Engineer: The target is the hydrogenase isoenzymes formation protein HypC from Planctomycetota: MCLGVPGQVVEWLDRDPVFGRASIEFEGVRRVCHMACVPHAEVGEYVVVHAGIAISLIDSAEAQRLLDELRTLGLDDELPSTGDENRLDTASGELSP

The starting minibinder is: SPPPAAELQRMIERMMRRIRRIMREIKTLSPAERETLRKLLNRLAMMRARLRAQGKSEAVRRGDHELLGLIGQIVDDIVAAN

A model of the two together, with the target as the first chain:
Amino acid sequence: MCLGVPGQVVEWLDRDPVFGRASIEFEGVRRVCHMACVPHAEVGEYVVVHAGIAISLIDSAEAQRLLDELRTLGLDDELPSTGDENRLDTASGELSP
Amino acid sequence: SPPPAAELQRMIERMMRRIRRIMREIKTLSPAERETLRKLLNRLAMMRARLRAQGKSEAVRRGDHELLGLIGQIVDDIVAAN
Repeated sequence: MCLGVPGQVVEWLDRDPVFGRASIEFEGVRRVCHMACVPHAEVGEYVVVHAGIAISLIDSAEAQRLLDELRTLGLDDELPSTGDENRLDTASGELSP
Repeated sequence: SPPPAAELQRMIERMMRRIRRIMREIKTLSPAERETLRKLLNRLAMMRARLRAQGKSEAVRRGDHELLGLIGQIVDDIVAAN
């Protein structure tokens, strides 16, 4: 059971402690996610995202391990994608303020 | 428009009770799922505290309402997987 997809924090859009949002990159595809569960995440750090919420910080080795696990289990369609041209994107960009 | 603060507070408290019940009653939860639920409880407590302090703000109420919906989706997914 996969609790989320690993991504890297690219840019904080709003650092509000309750409503904070950041742009997260998933294998080259960017989506805006709620950051309330990881208010201290810094740009460049990795997070696990589920349903548009970044749930936990992870290091780069754990991020890669989770990505490898998703691909091994045939769940890489959970990764965000932009279609056939560029990147994988499945879920984490549905936030609309 | 977002619900009134009192209604949102009750919704938050109901979700917290739901999460506590899930953690108590579903024996098949993985350690990762338990940790996620624990983090969501902590987040809900922070949301409730913010709402009590700033509940007149429409922005606070709207943000709480939206985030509560997303938290519900995660909880639903965890229950469905068990």

Where does it sit?

Analyst: All structures and binding effects here are predictions, with nothing measured. The binder's second helix lies along target L3, I55, A36 and the loop from D16 to V18. Its third helix covers target F19, H34, H50, A51 and I53.

Engineer: What does R50I do in the second helix?

Analyst: Predicted affinity falls. In the parent, binder R50 forms a salt bridge with target D16 and rests against V18. Isoleucine has neither the charge nor the reach, which may be why the design has no reliable placement.

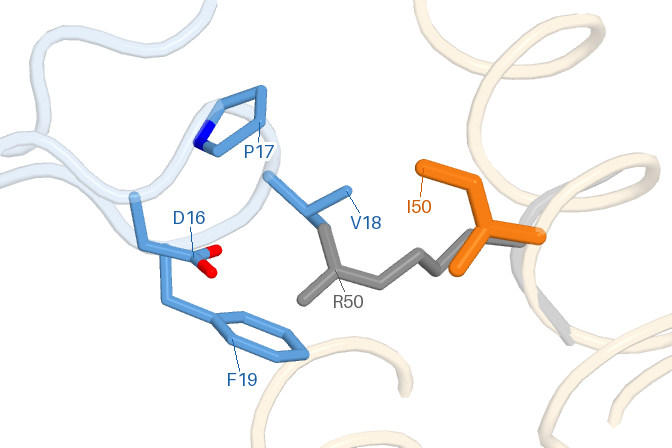
R50I, overlaid on the parent's pose near target D16 and V18, with the old side chain gray, the new one orange and target residues blue. These views use one predicted model apiece and draw its polar contacts as dashes; the text follows the consensus of the predictions, so the two can differ.

Engineer: And I78L in the third helix?

Analyst: Predicted binding is about the same. Binder I78 has no consistent contact, and leucine only grazes target L3, while binder I74 loses touch with target A51. The parent stays.

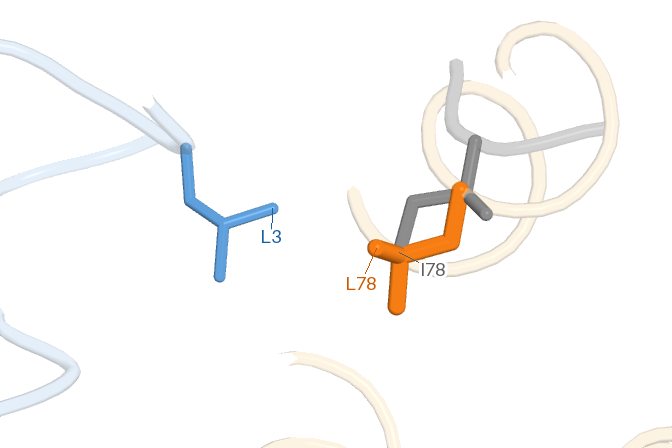
I78L with target L3.

Engineer: What about D77I, next door?

Analyst: It underperforms in silico. Binder D77 lies against target H50 and hydrogen-bonds to it. Isoleucine's side chain cannot make that bond, and the pose becomes uncertain.

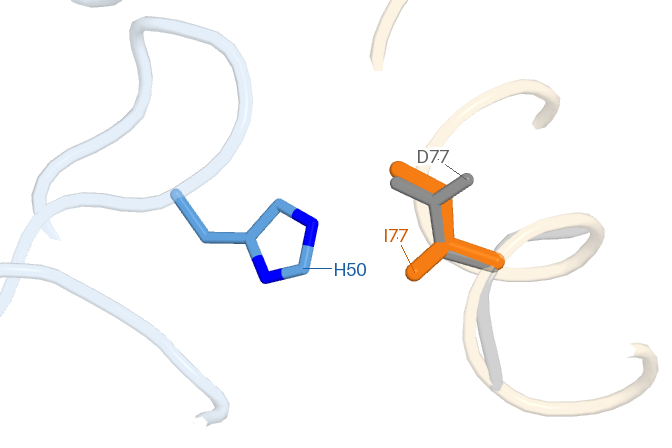
D77I, overlaid on the parent's pose beside target H50.

Engineer: How does I74E fare, a turn earlier?

Analyst: It is predicted to bind worse, with no dependable pose. Binder I74 nestles among target H50, A51 and I53, where burying a charge is probably costly.

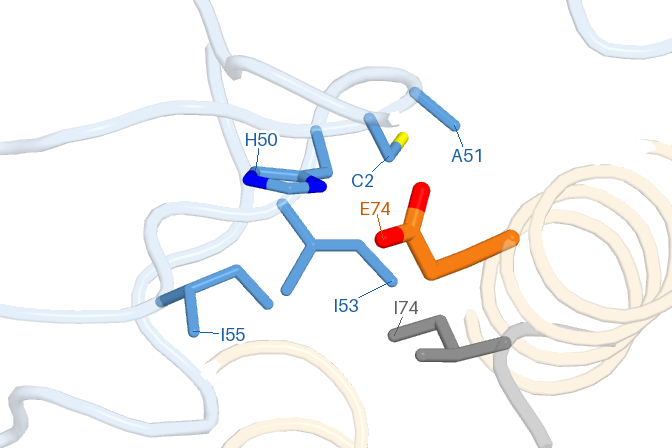
I74E near target H50, A51 and I53.

Engineer: And L70F, on the same helical face?

Analyst: Predicted affinity is lower. Binder L70 fits against target H34 and I53. Phenylalanine is also hydrophobic, but the binder's placement turns doubtful, so the ring may be too bulky.

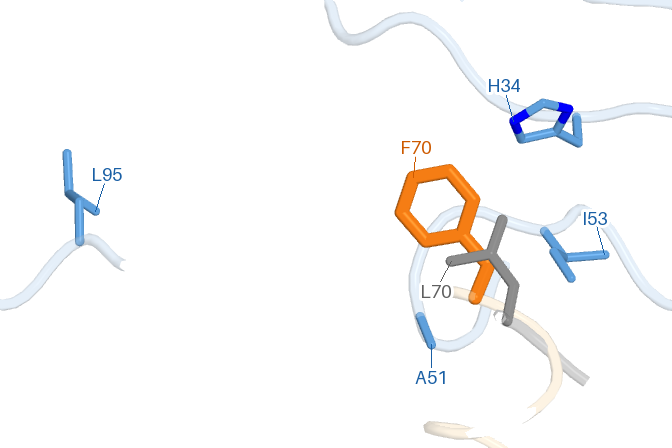
L70F near target H34 and I53.

Engineer: What does N82D do at the C-terminus?

Analyst: Predicted affinity is essentially unchanged. Neither side chain keeps a contact with the target, and the change is not carried forward.

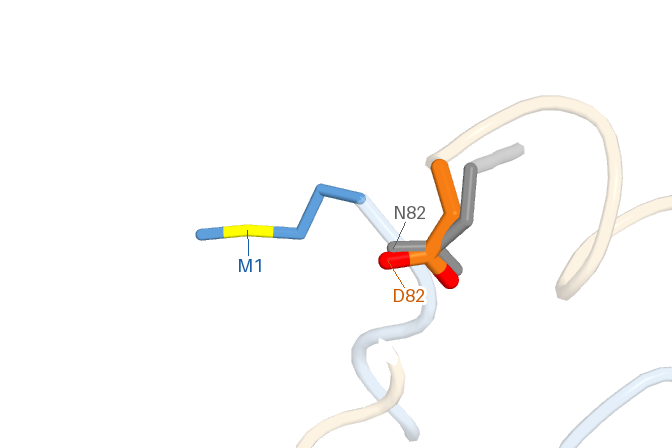
N82D with target M1.

Engineer: What about L67N in the third helix?

Analyst: Predicted binding is weaker, and no clear pose emerges. Binder L67 covers target H34 and I53, a surface that smaller, polar asparagine probably suits poorly.

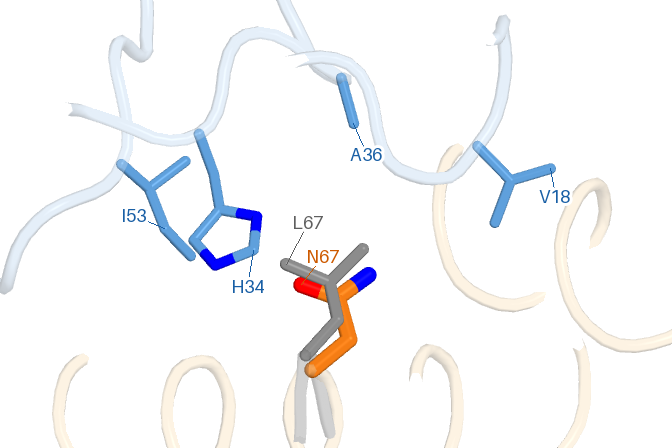
L67N, overlaid on the parent's pose near target H34 and I53.

Engineer: And A59K+G63V, early in that helix?

Analyst: Predicted affinity rises sharply, making this the new parent. Binder G63 hardly reaches target F19, whereas valine settles against the ring. Binder K59 brushes target D14, where alanine had no lasting contact, and binder E66 gains a hydrogen bond to target H34. Better cover for F19 is a plausible cause, but the changes come together, so neither can be credited alone.

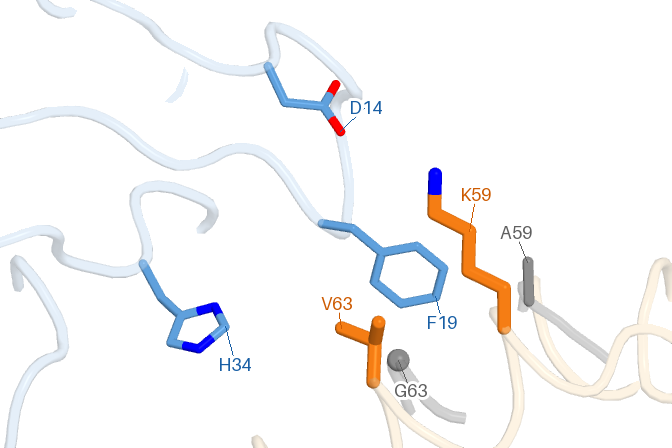
A59K+G63V with target D14, F19 and H34.

Engineer: What does R50S do to this parent?

Analyst: It is predicted to bind far worse. Binder R50 now lies against target F19 as well as V18, and still pairs with D16. Short, neutral serine is unlikely to replace any of that, and the pose is unreliable.

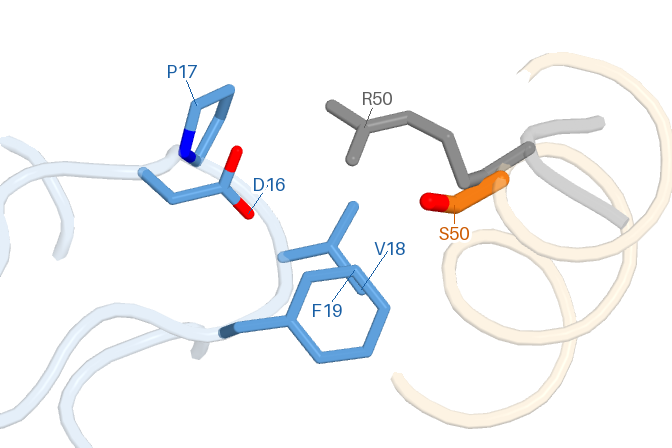
R50S near target D16, V18 and F19.

Engineer: And L70F in this background?

Analyst: Predicted affinity drops steeply. Binder L70 rests on target I53 here, and the ring again leaves the complex without a convincing pose.

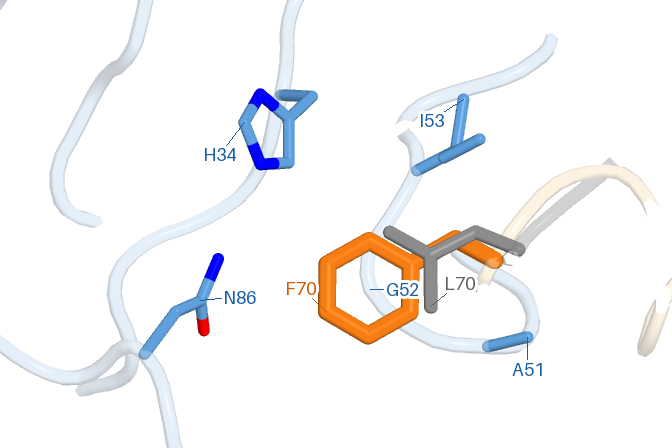
L70F near target H34, A51 and I53.

Engineer: How about D77E?

Analyst: Predicted binding is much weaker, and the placement is uncertain. Glutamate keeps the charge but adds a carbon. Since isoleucine also underperforms here, the hydrogen bond to target H50 seems to need aspartate's length as well as its chemistry.

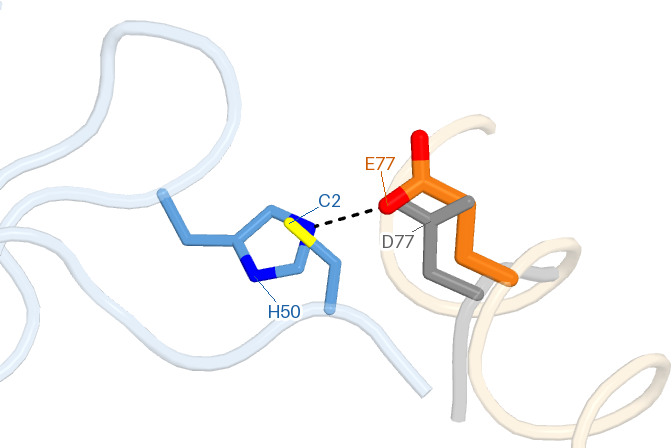
D77E near target C2 and H50.

Engineer: What does L40F do in the second helix?

Analyst: The design underperforms in silico. Binder L40 only skims target I55, while phenylalanine presses on both I55 and C37. That added contact does not explain the loss.

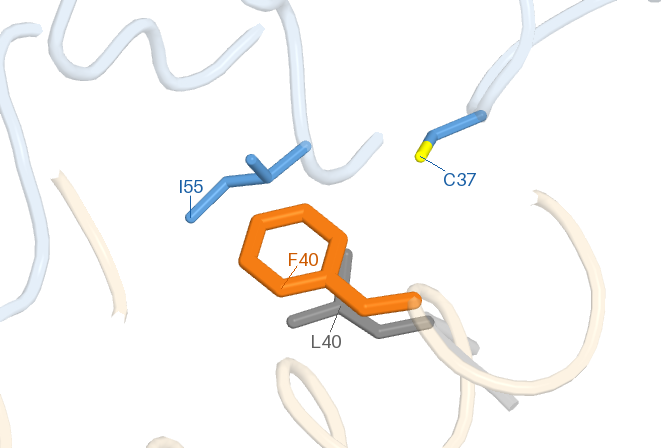
L40F with target C37 and I55.

Engineer: And L70Y?

Analyst: Predicted affinity is far lower, with no trustworthy pose. Tyrosine, like phenylalanine, puts a broad, rigid ring where leucine meets target I53, suggesting that this spot lacks room for aromatics.

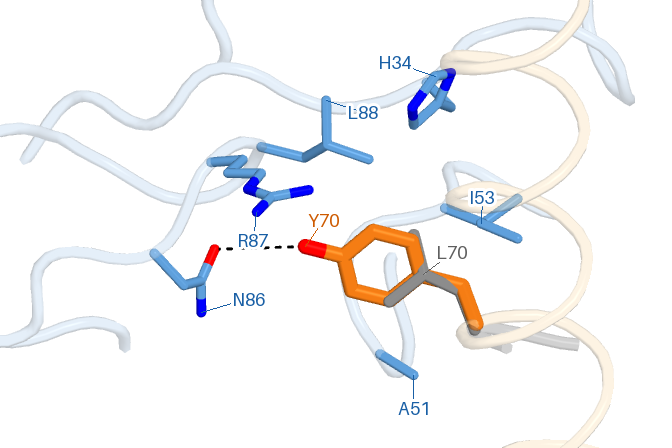
L70Y near target H34, A51 and I53.

Engineer: What about D64L in the third helix?

Analyst: It outperforms the parent in silico by a wide margin and replaces it. Both side chains touch target F19, but leucine offers the ring a nonpolar partner instead of a carboxylate, which likely accounts for the gain. Binder V63 also picks up target L95, while binder E66 loses its hydrogen bond to target H34.

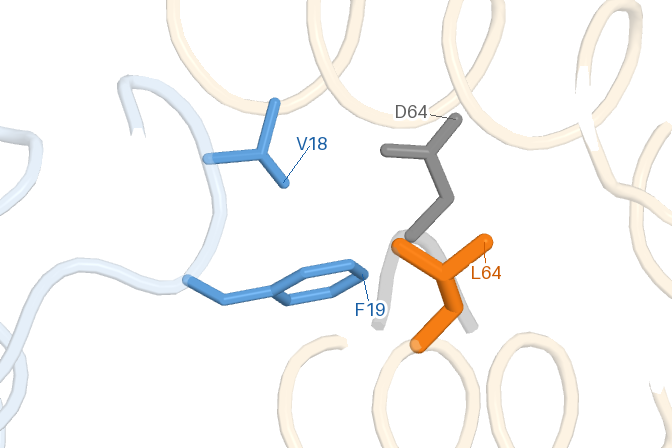
D64L with target V18 and F19.

Engineer: How does R50Y fare?

Analyst: Predicted affinity falls heavily. Tyrosine keeps arginine's contacts with target V18 and F19 but loses the salt bridge to D16. Every replacement tried here lacks the positive charge, so that pairing appears to be what matters.

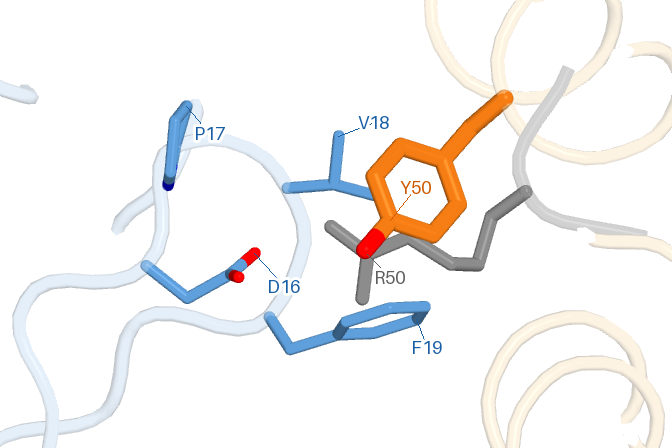
R50Y with target D16, V18 and F19.

Engineer: And R43V, also in the second helix?

Analyst: It is predicted to bind better and becomes the parent. Binder R43 hydrogen-bonds to the backbone of target A36 and lies against A36 and C37. Valine gives up the bond but keeps the packing, so a compact nonpolar group may suit these small residues better. Binder K39 also gains target C37, and binder L67 trades target F19 for I53.

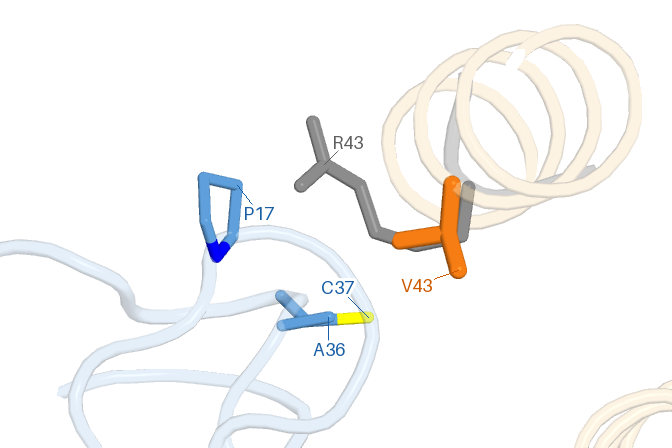
R43V with target P17, A36 and C37.

Engineer: What does L64V do?

Analyst: Predicted affinity holds about level, so leucine stays. Valine still meets target F19, suggesting that nonpolar character matters more here than exact size. Binder M47 gains target V18, binder V60 gains target F19 and binder E66 regains its bond to target H34, while binder L67 loses target I53.

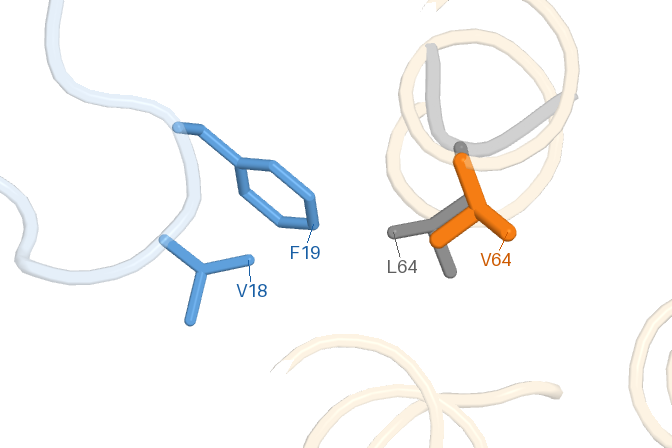
L64V with target V18 and F19.

Engineer: Which design comes out best overall?

Analyst: The one carrying R43V+A59K+G63V+D64L, which has a confidently modelled interface and far higher predicted affinity than the start: SPPPAAELQRMIERMMRRIRRIMREIKTLSPAERETLRKLLNVLAMMRARLRAQGKSEKVRRVLHELLGLIGQIVDDIVAAN

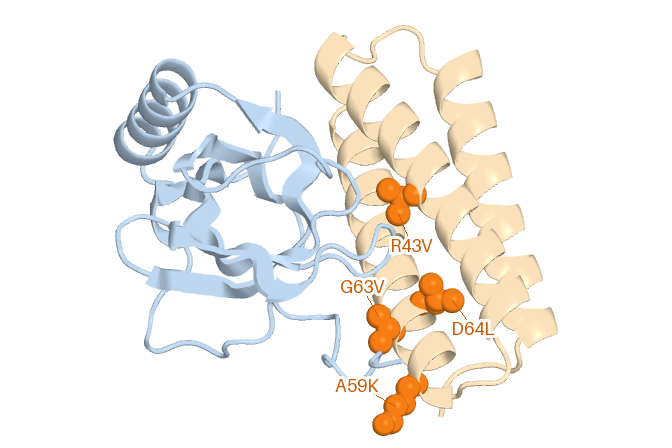
The final complex, with the target pale blue, the binder pale orange and side chains that differ from the start as orange spheres.

Engineer: So what does this target want from a binder?

Analyst: The predictions favor a largely aliphatic face with precisely placed polar anchors: binder R50 paired with target D16, and binder D77 bonded to target H50. Around target F19, they favor leucine or valine at binder position 64, alongside V63, whose apparent benefit is not separated from that of K59. Binder L67, L70 and I74 cover target I53 and the nearby histidines, and binder V43 suits target A36 and C37. Binder T36 and K39 hold target I55, though neither is varied.

On the binder, the predictions argue against removing the charge at 50, making 77 longer or nonpolar, and placing asparagine at 67 or glutamate at 74. They also disfavor aromatic rings at 70 and phenylalanine at 40, even though the latter adds contact.